# Designing an antibody Fv against a Bacillaceae group-specific protein

Target, a group-specific protein from Bacillaceae (residues unprefixed): MTQRYFLAAKKRLPIGIFGRKETKRVERDKAFLGSELDFAAIVVREIKKTEIPSHLRNPFCVSITPEGGQFKNGCETNLKCLQLLFNYIQDMKDELFTLEFYTAWYGEENNPVSNYSELNFKDLVSPLQLILADREYVLLTKKDW

Starting Fv (heavy chain H: and light chain L:, each numbered sequentially): VH: QVQLQESGPGLVKPSETLSLTCTVSGFPVSKSAWHWVRQAPGKGLEWLGVIMPDGKTSYNTPFTSRLTISVDTSKNQFSLKLSSVTAADTAVYYCARHKDSALVHWGQGTLVTVSS VL: EIVLTQSPDFQSVTPKEKVTITCRASQSVEMFLHWYQQKPDQSPKLLIKHGQFLESGIPSRFSGSGSGTDFTLTINSLEAEDAATYYCQQSDELPLTFGQGTKLEIK

Predicted starting complex, target first:
Amino acid sequence: MTQRYFLAAKKRLPIGIFGRKETKRVERDKAFLGSELDFAAIVVREIKKTEIPSHLRNPFCVSITPEGGQFKNGCETNLKCLQLLFNYIQDMKDELFTLEFYTAWYGEENNPVSNYSELNFKDLVSPLQLILADREYVLLTKKDW
Amino acid sequence: QVQLQESGPGLVKPSETLSLTCTVSGFPVSKSAWHWVRQAPGKGLEWLGVIMPDGKTSYNTPFTSRLTISVDTSKNQFSLKLSSVTAADTAVYYCARHKDSALVHWGQGTLVTVSS
Amino acid sequence: EIVLTQSPDFQSVTPKEKVTITCRASQSVEMFLHWYQQKPDQSPKLLIKHGQFLESGIPSRFSGSGSGTDFTLTINSLEAEDAATYYCQQSDELPLTFGQGTKLEIK
């Protein structure tokens, strides 16, 4: 079973692969040591309107797939994937008033939300805050109060 | 589990100050925003104001000159003072906890009557 | 200040019927609209957050929809204990405002 992650906003969100290292080169004077961190990445794809989970109200939705790791606490590859997601969100915070963040297991995307919360962008200070439980919905917002 | 309880005099004379306290249990008063809401007999709900975790306040426009909301962290309480009351201030007064932009926990309410 | 107008003001309903209450905002509140139930002599109780999210412990016969200016609360099979006054409330901006209320009674 695959856990799926979604972001939705009023503006188009950047798509692509973030955090993957290029193929390593071999140099005679230096040893290149590949690590699992080199392959940890996030893959961001735009989702068609008909595929957007029903709980998401904004028109531009992307799926976020961690590769080489998971959006969970633990090993270094997981922490890199969380850091990449954190950076992705932080790079957009000045352009967004709200951002919907949601996770569900494949096939359960439209089941009832298990937990709802708000988080001000200014209070998002750690990648660990982006670890969601199953069908948890978080509204990121710039509200002053 | 979070619980809120209003307390204070049920009768206040015109021109005097209405003073209420909300006692919070199960959650630190310093860690949330807290609201006061009132309801005149047979009428709808009227928001009075809020105090934020950093101590900043915001009051509904008609009350800006008469309303003070404050926090006492040592007693885990927050308070309302409304000066220069008239009969129009007769209402049930509620304290409420802010979470996720909603008012998620409410006190039971206390009736305050303004009468000579 | 954002004005919330509920409809209807009052409705007398038969048990098991579907009830729909609307809330219209004078300007967009996006998804920052909430629904409360108030029974006689009780404090308000949060039913639905952000137009659609059912609060823990609230029966599944309650549902909410809408965003922007038009919001709907639905009770899909009215029970006797649902006789109450229902309020919408916006939290998009201060001051917080409530709708005027919708009173439901049992026929």
């Amino acid at each position: 079973m695959t856990q799926r992650y979604f972001l939705a906003a009023k503006k188009r969100l950047p798509i692509g692969i973030f955090g993957r290292k290029e193929t390593k080169r071999v140099e005679r004077d230096k040893a290149f040591l590949g690590s699992e961190l080199d392959f940890a990445a996030i893959v961001v794809r735009e989702i068609k309107k008909t595929e957007i989970p029903s709980h998401l109200r904004n028109p531009f939705c992307v799926s976020i797939t961690p590769e080489g790791g998971q959006f969970k606490n633990g090993c270094e590859t997981n922490l890199k994937c969380l850091q990449l997601l954190f950076n992705y969100i932080q790079d957009m915070k000045d352009e967004l008033f709200t951002l919907e963040f949601y996770t569900a297991w494949y096939g359960e995307e439209n089941n009832p939300v298990s937990n709802y919360s708000e988080l001000n962008f200014k209070d998002l200070v750690s990648p660990l805050q982006l670890i969601l439980a199953d069908r948890e919905y978080v509204l990121l917002t710039k509200k002053d109060w | 589990q979070v619980q809120l309880q209003e307390s204070g005099p049920g009768l206040v004379k015109p021109s005097e100050t209405l003073s209420l306290t909300c006692t919070v249990s199960g959650f630190p008063v310093s860690k949330s925003a807290w609201h006061w809401v009132r309801q005149a007999p047979g009428k709808g709900l009227e928001w009075l104001g809020v105090i934020m975790p950093d101590g900043k306040t915001s009051y509904n426009t008609p009350f800006t000159s008469r309303l003070t909301i404050s926090v006492d962290t040592s007693k885990n309480q927050f308070s309302l003072k409304l000066s220069s009351v008239t009969a129009a201030d007769t209402a049930v007064y509620y304290c409420a906890r802010h979470k996720d932009s909603a008012l998620v926990h409410w006190g039971q309410g206390t009736l305050v009557t303004v009468s000579s | 200040e954002i004005v919330l107008t509920q409809s209807p003001d009052f409705q007398s309903v038969t048990p098991k019927e579907k009830v729909t209450i609307t809330c219209r905002a004078s300007q967009s509140v996006e998804m920052f609209l909430h629904w409360y139930q108030q029974k006689p002599d009780q404090s308000p109780k949060l039913l639905i957050k952000h137009g659609q999210f059912l609060e823990s412990g609230i029966p599944s016969r309650f549902s909410g929809s809408g965003s922007g200016t038009d919001f709907t609360l639905t009770i899909n099979s009215l029970e006797a204990e649902d006789a109450a006054t229902y309020y919408c409330q916006q939290s998009d901006e201060l001051p917080l405002t409530f709708g005027q209320g919708t009173k439901l009674e049992i026929k």

All structures and binding effects here come from computer models, not measurements.

## Design 1

Q: What is the net effect on binding of mutating S to G at position L:91 and L to S at L:94?

A: A predicted net loss, so the starting Fv remains the baseline. Glycine keeps the backbone hydrogen bond to K143 but gives up packing against W145. L:S94 still touches W145 and H:H35 joins it, but the smaller side chains may enclose this large ring less well.

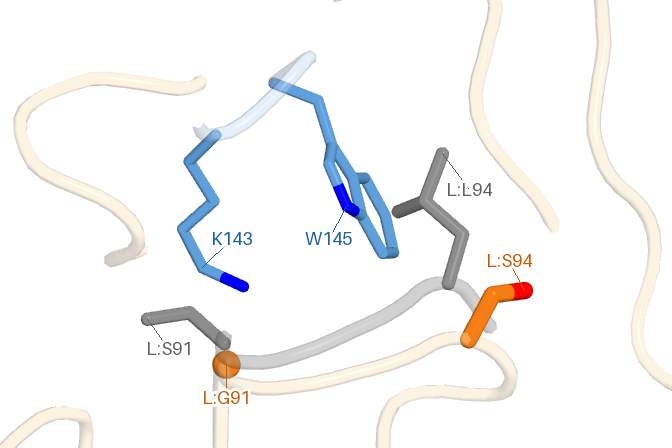
S to G at L:91 and L to S at L:94 near K143 and W145, with old side chains gray, new ones orange and target residues blue. Here and below, any dashes link polar atoms that lie close in one sampled model; a bond that most other predictions lack is treated as absent in the text.

## Design 2

Q: In your opinion, do H to Y at position H:98 and S to I at L:91 push affinity up or down?

A: Far down, by prediction. Both original residues lie against W145, and L:S91 also hydrogen-bonds to K143. Larger replacements may crowd the site, but the variant cannot be placed reliably enough to tell.

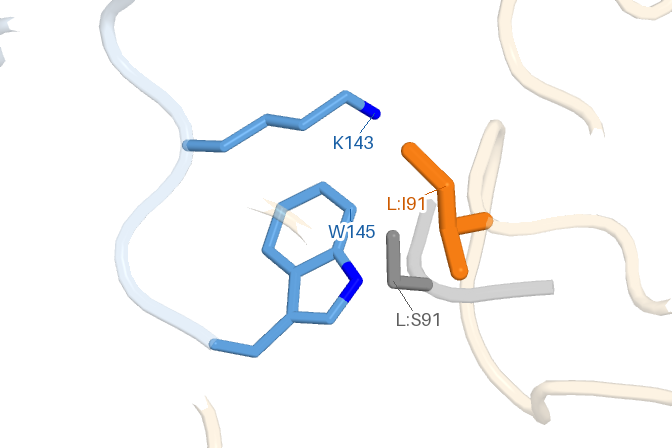
S to I at L:91, beside K143 and W145.

## Design 3

Q: Will D to T at position H:100, S to W at H:101 and L to W at L:94 let the binder engage more strongly?

A: No, much less strongly in the model. In the baseline, H:D100 and H:S101 hydrogen-bond to E118, while L:L94 touches W145. The variant's binding mode is uncertain, though tryptophans may be too bulky here.

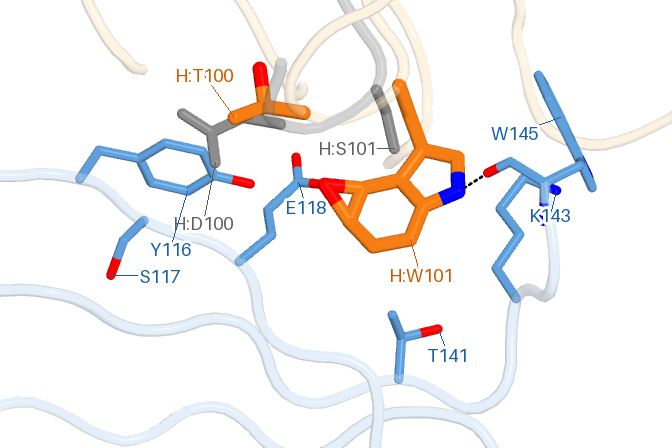
D to T at H:100 and S to W at H:101, near E118, K143 and W145.

## Design 4

Q: What is the net effect of D to M at position H:100 with E to W at L:30?

A: A net loss in computed binding. H:D100 originally lies along Y116, S117 and E118, and L:E30 touches K10. Removing both acids may sacrifice polar interactions, although no dependable structure shows the new contacts.

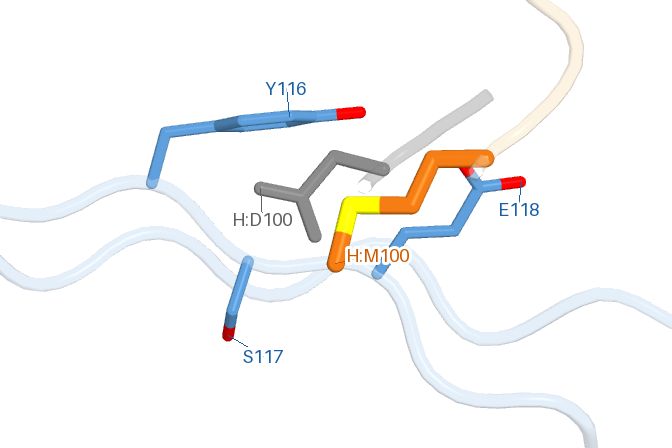
D to M at H:100, beside Y116, S117 and E118.

## Design 5

Q: Would you expect K to L at position L:49 and F to L at L:53 to move affinity up or down?

A: Predicted affinity falls sharply. Both original residues touch Y116, and L:F53 also reaches V113 and Y137. Leucines may cover this tyrosine-rich patch poorly, but their placement is unresolved.

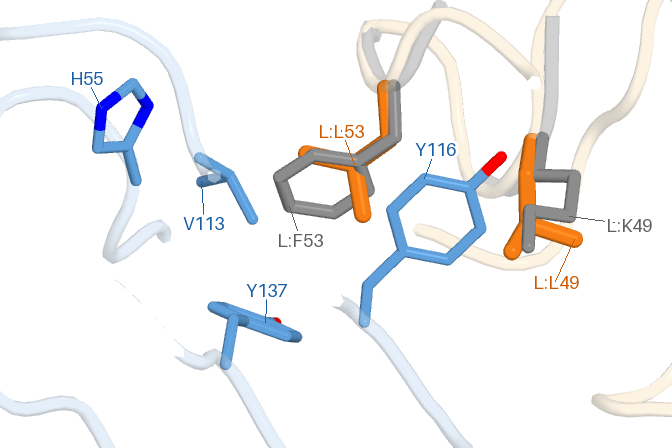
K to L at L:49 and F to L at L:53, near V113, Y116 and Y137.

## Design 6

Q: Will E to D at position L:30 and D to F at L:92 make the binder hold more strongly?

A: Yes, modelled binding is stronger, and this becomes the baseline. The shorter acid turns simple contact with K10 into a salt bridge. L:D92 only grazes K143 and W145, whereas phenylalanine rests against F97. H:S101 also gains a hydrogen bond to K143. Charge pairing and aromatic packing could each contribute.

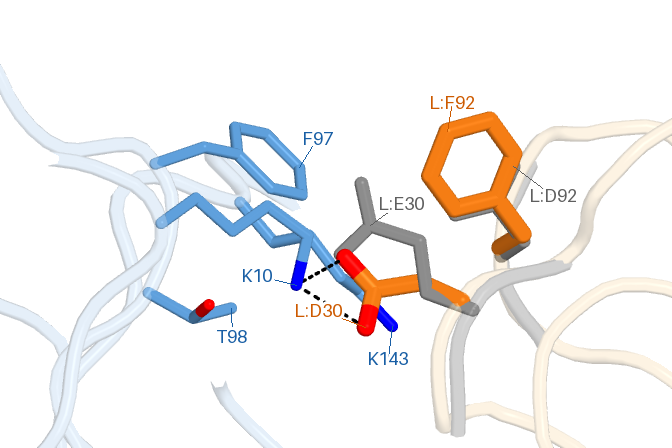
E to D at L:30 and D to F at L:92, near K10, F97 and K143.

## Design 7

Q: What is the net effect of giving the baseline S to G at position L:91 and F to N at L:92?

A: A large predicted loss. The baseline uses these positions for a backbone hydrogen bond to K143 and packing against F97. Glycine may loosen the loop, but there is no trustworthy complex to check.

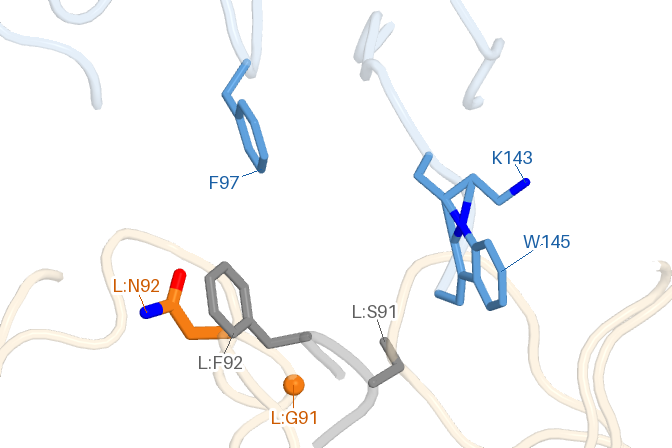
S to G at L:91 and F to N at L:92, near F97, K143 and W145.

## Design 8

Q: Do you think S to K at position H:101, G to L at L:51 and S to N at L:91 push affinity up or down?

A: Steeply down, as computed. Beforehand, H:S101 hydrogen-bonds to E118 and K143, the L:S91 backbone bonds to K143, and L:G51 skims R57. The new arrangement is unclear; lysine could repel K143, and every mutation adds bulk.

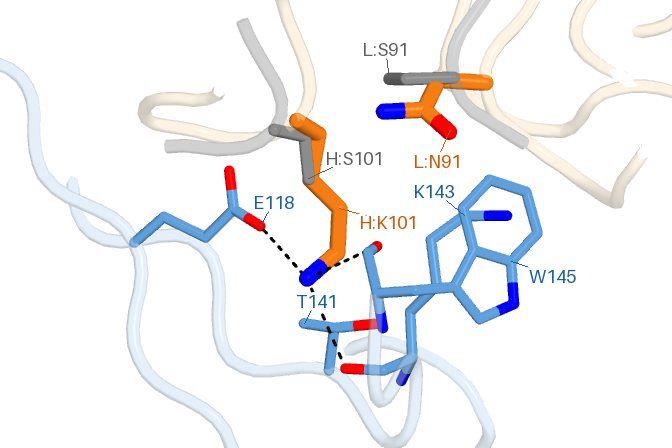
S to K at H:101 and S to N at L:91, near E118, K143 and W145.

## Design 9

Q: Will F to N at position L:32, F to S at L:53 and S to T at L:91 strengthen engagement?

A: No, predicted binding is far weaker, with no reliable placement. In the baseline, L:F32 covers F97, T98, L139 and K143, L:F53 covers the tyrosine patch, and L:S91 bonds to K143. Small polar residues probably cannot replace both rings at once.

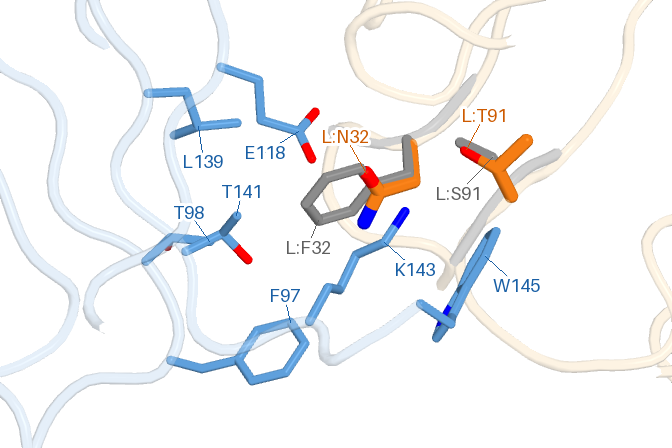
F to N at L:32 and S to T at L:91, overlaid on the baseline's pose near F97, L139 and K143.

## Design 10

Q: What net effect follows from D to H at position H:100 and F to N at L:53?

A: Essentially none is predicted, so the baseline stays. Histidine keeps only packing against E118, and asparagine keeps Y116 but leaves V113 and Y137. H:S101 loses its hydrogen bonds, and L:F32 loses L139. New polar contacts may compensate: E118 gains a hydrogen bond from L:N53 and a salt bridge with L:K49, while H:H98 bonds to the W145 backbone.

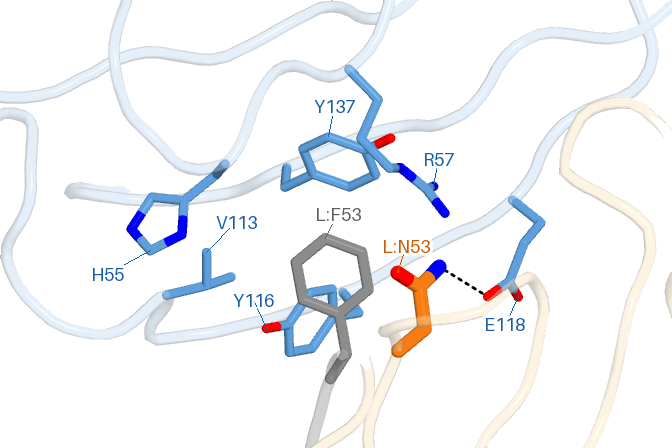
F to N at L:53, near V113, Y116, E118 and Y137.

## Design 11

Q: Which way would you say M to L at position H:52, Q to W at L:52 and F to V at L:53 push affinity?

A: Far down, in the model. H:L52 retains contact with W145. Tryptophan touches H55, R57, V113 and Y137 but lacks glutamine's bond to the H55 backbone, and valine reaches only Y116. The backbones of L:H50 and L:G66 both lose hydrogen bonds to R57, suggesting that the reshaped loop disturbs this arginine.

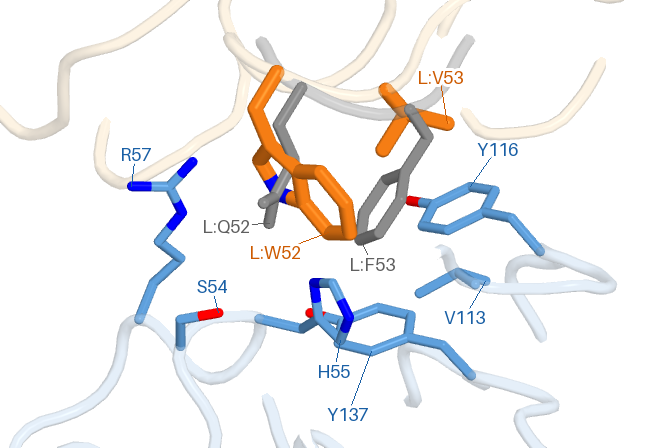
Q to W at L:52 and F to V at L:53, near H55, R57, Y116 and Y137.

## Design 12

Q: Will A to K at position H:33 and F to N at L:92 let the binder engage more strongly?

A: Yes, more strongly by prediction, and both mutations enter the baseline. Alanine makes no consistent contact, whereas the long lysine lies against W145 and hydrogen-bonds to its backbone. That plausibly outweighs the packing lost against F97, as L:N92 merely brushes W145.

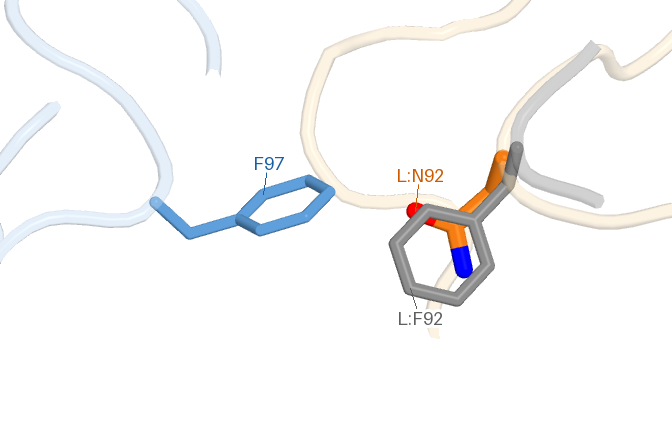
F to N at L:92, beside F97.

## Design 13

Q: What is the net effect of H to G at position L:50, Q to N at L:52 and L to M at L:94?

A: A net gain in predicted binding, giving a new baseline. Glycine drops histidine's contacts with Y116 and E118 but keeps the backbone bond to R57. Asparagine hydrogen-bonds to R57 in place of glutamine's bond to H55, methionine still touches W145, and L:F32 gains contact with E118. A better hold on R57 may help, though the contacts do not fully explain the gain.

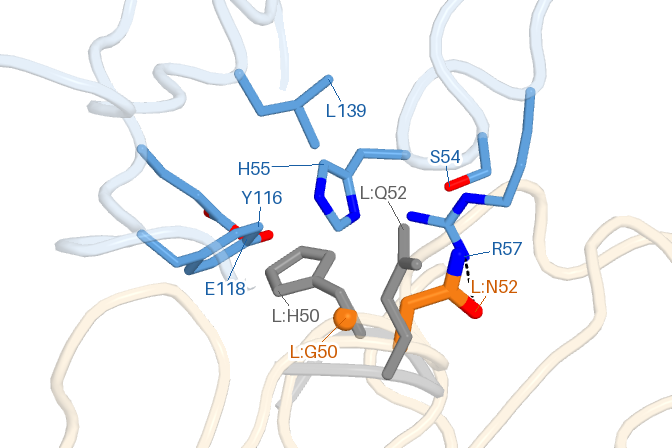
H to G at L:50 and Q to N at L:52, near H55, R57, Y116 and E118.

## Design 14

Q: In your view, do D to M at position H:100 and L to Y at L:96 raise or lower affinity?

A: They greatly lower computed affinity. Methionine touches only S117, losing Y116 and E118, including the backbone hydrogen bond. Tyrosine keeps leucine's contact with W145, but H:H98 and L:S91 lose theirs, perhaps through crowding. The bond from L:N52 to R57 also disappears.

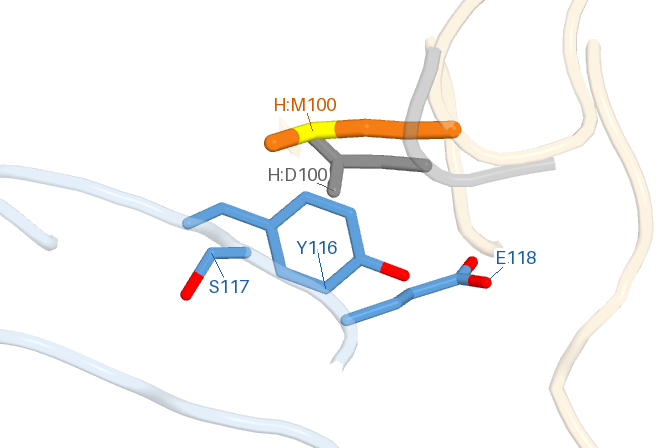
D to M at H:100, beside Y116, S117 and E118.

## Design 15

Q: Will H to N at position H:98 and M to L at L:94 tighten binding?

A: Yes, predicted binding is tighter, and both are carried forward. Asparagine largely gives up histidine's contact with W145, while the restored leucine keeps touching it. H:H35 and H:S101 now meet W145, and L:D30 reaches F97. The tryptophan may settle better among its neighbours.

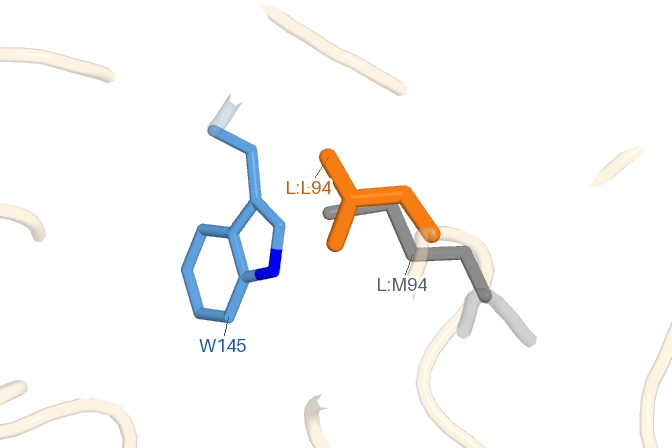
M to L at L:94, beside W145.

## Design 16

Q: What is the net effect of N to L at position H:98 with F to M at L:53?

A: A modelled net loss, so neither is kept. Leucine makes fuller contact with W145, but H:H35 and H:S101 lose theirs. Methionine retains V113, Y116 and Y137 but not H55. H:D100 gains Y116, while L:D30 leaves F97. The new packing apparently fails to repay what is lost.

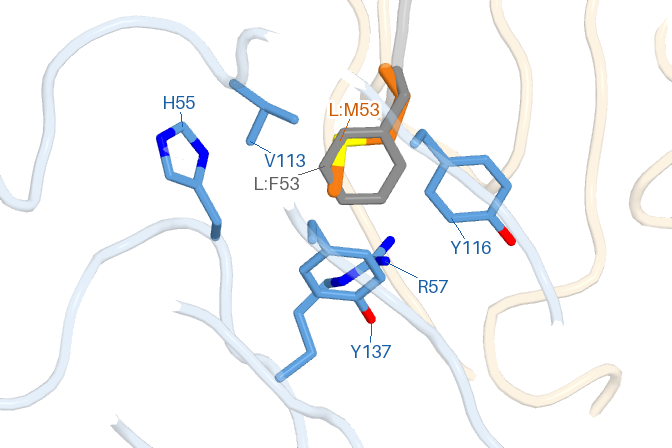
F to M at L:53, near H55, V113, Y116 and Y137.

## What the target wants

Design 15 is the best overall, with far better predicted binding than the start: VH: QVQLQESGPGLVKPSETLSLTCTVSGFPVSKSKWHWVRQAPGKGLEWLGVIMPDGKTSYNTPFTSRLTISVDTSKNQFSLKLSSVTAADTAVYYCARNKDSALVHWGQGTLVTVSS VL: EIVLTQSPDFQSVTPKEKVTITCRASQSVDMFLHWYQQKPDQSPKLLIKGGNFLESGIPSRFSGSGSGTDFTLTINSLEAEDAATYYCQQSNELPLTFGQGTKLEIK

It carries A to K at H:33, H to N at H:98, E to D at L:30, H to G at L:50, Q to N at L:52 and D to N at L:92, and its interface is confidently modelled.

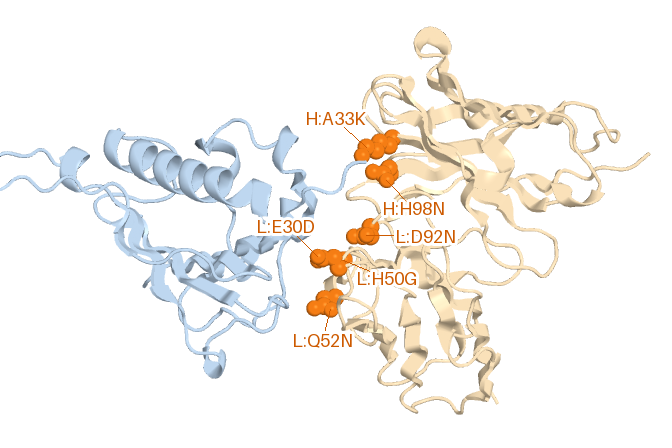
The final complex, with the target pale blue, the binder pale orange and side chains that differ from the start as orange spheres.

Every design combines mutations, so preferences at single positions are inferences. The predictions favor surrounding W145 with lysine at H:33, histidine at H:35, methionine at H:52, leucines at L:94 and L:96, and small serines at H:101 and L:91, with a compact asparagine at H:98. They favor holding R57 through asparagine at L:52 and the backbones of L:G50 and L:G66. Aspartate suits L:30, opposite K10, and H:100, beside the E118 backbone. Phenylalanine suits L:32, against F97 and L139, and L:53, against V113, Y116 and Y137.

The predictions disfavor replacing L:S91, adding bulk at H:98, H:101 or L:96, placing methionine at H:100, and disturbing the bonds to R57. Designs that remove L:F53 break even at best, and then only alongside new polar contacts.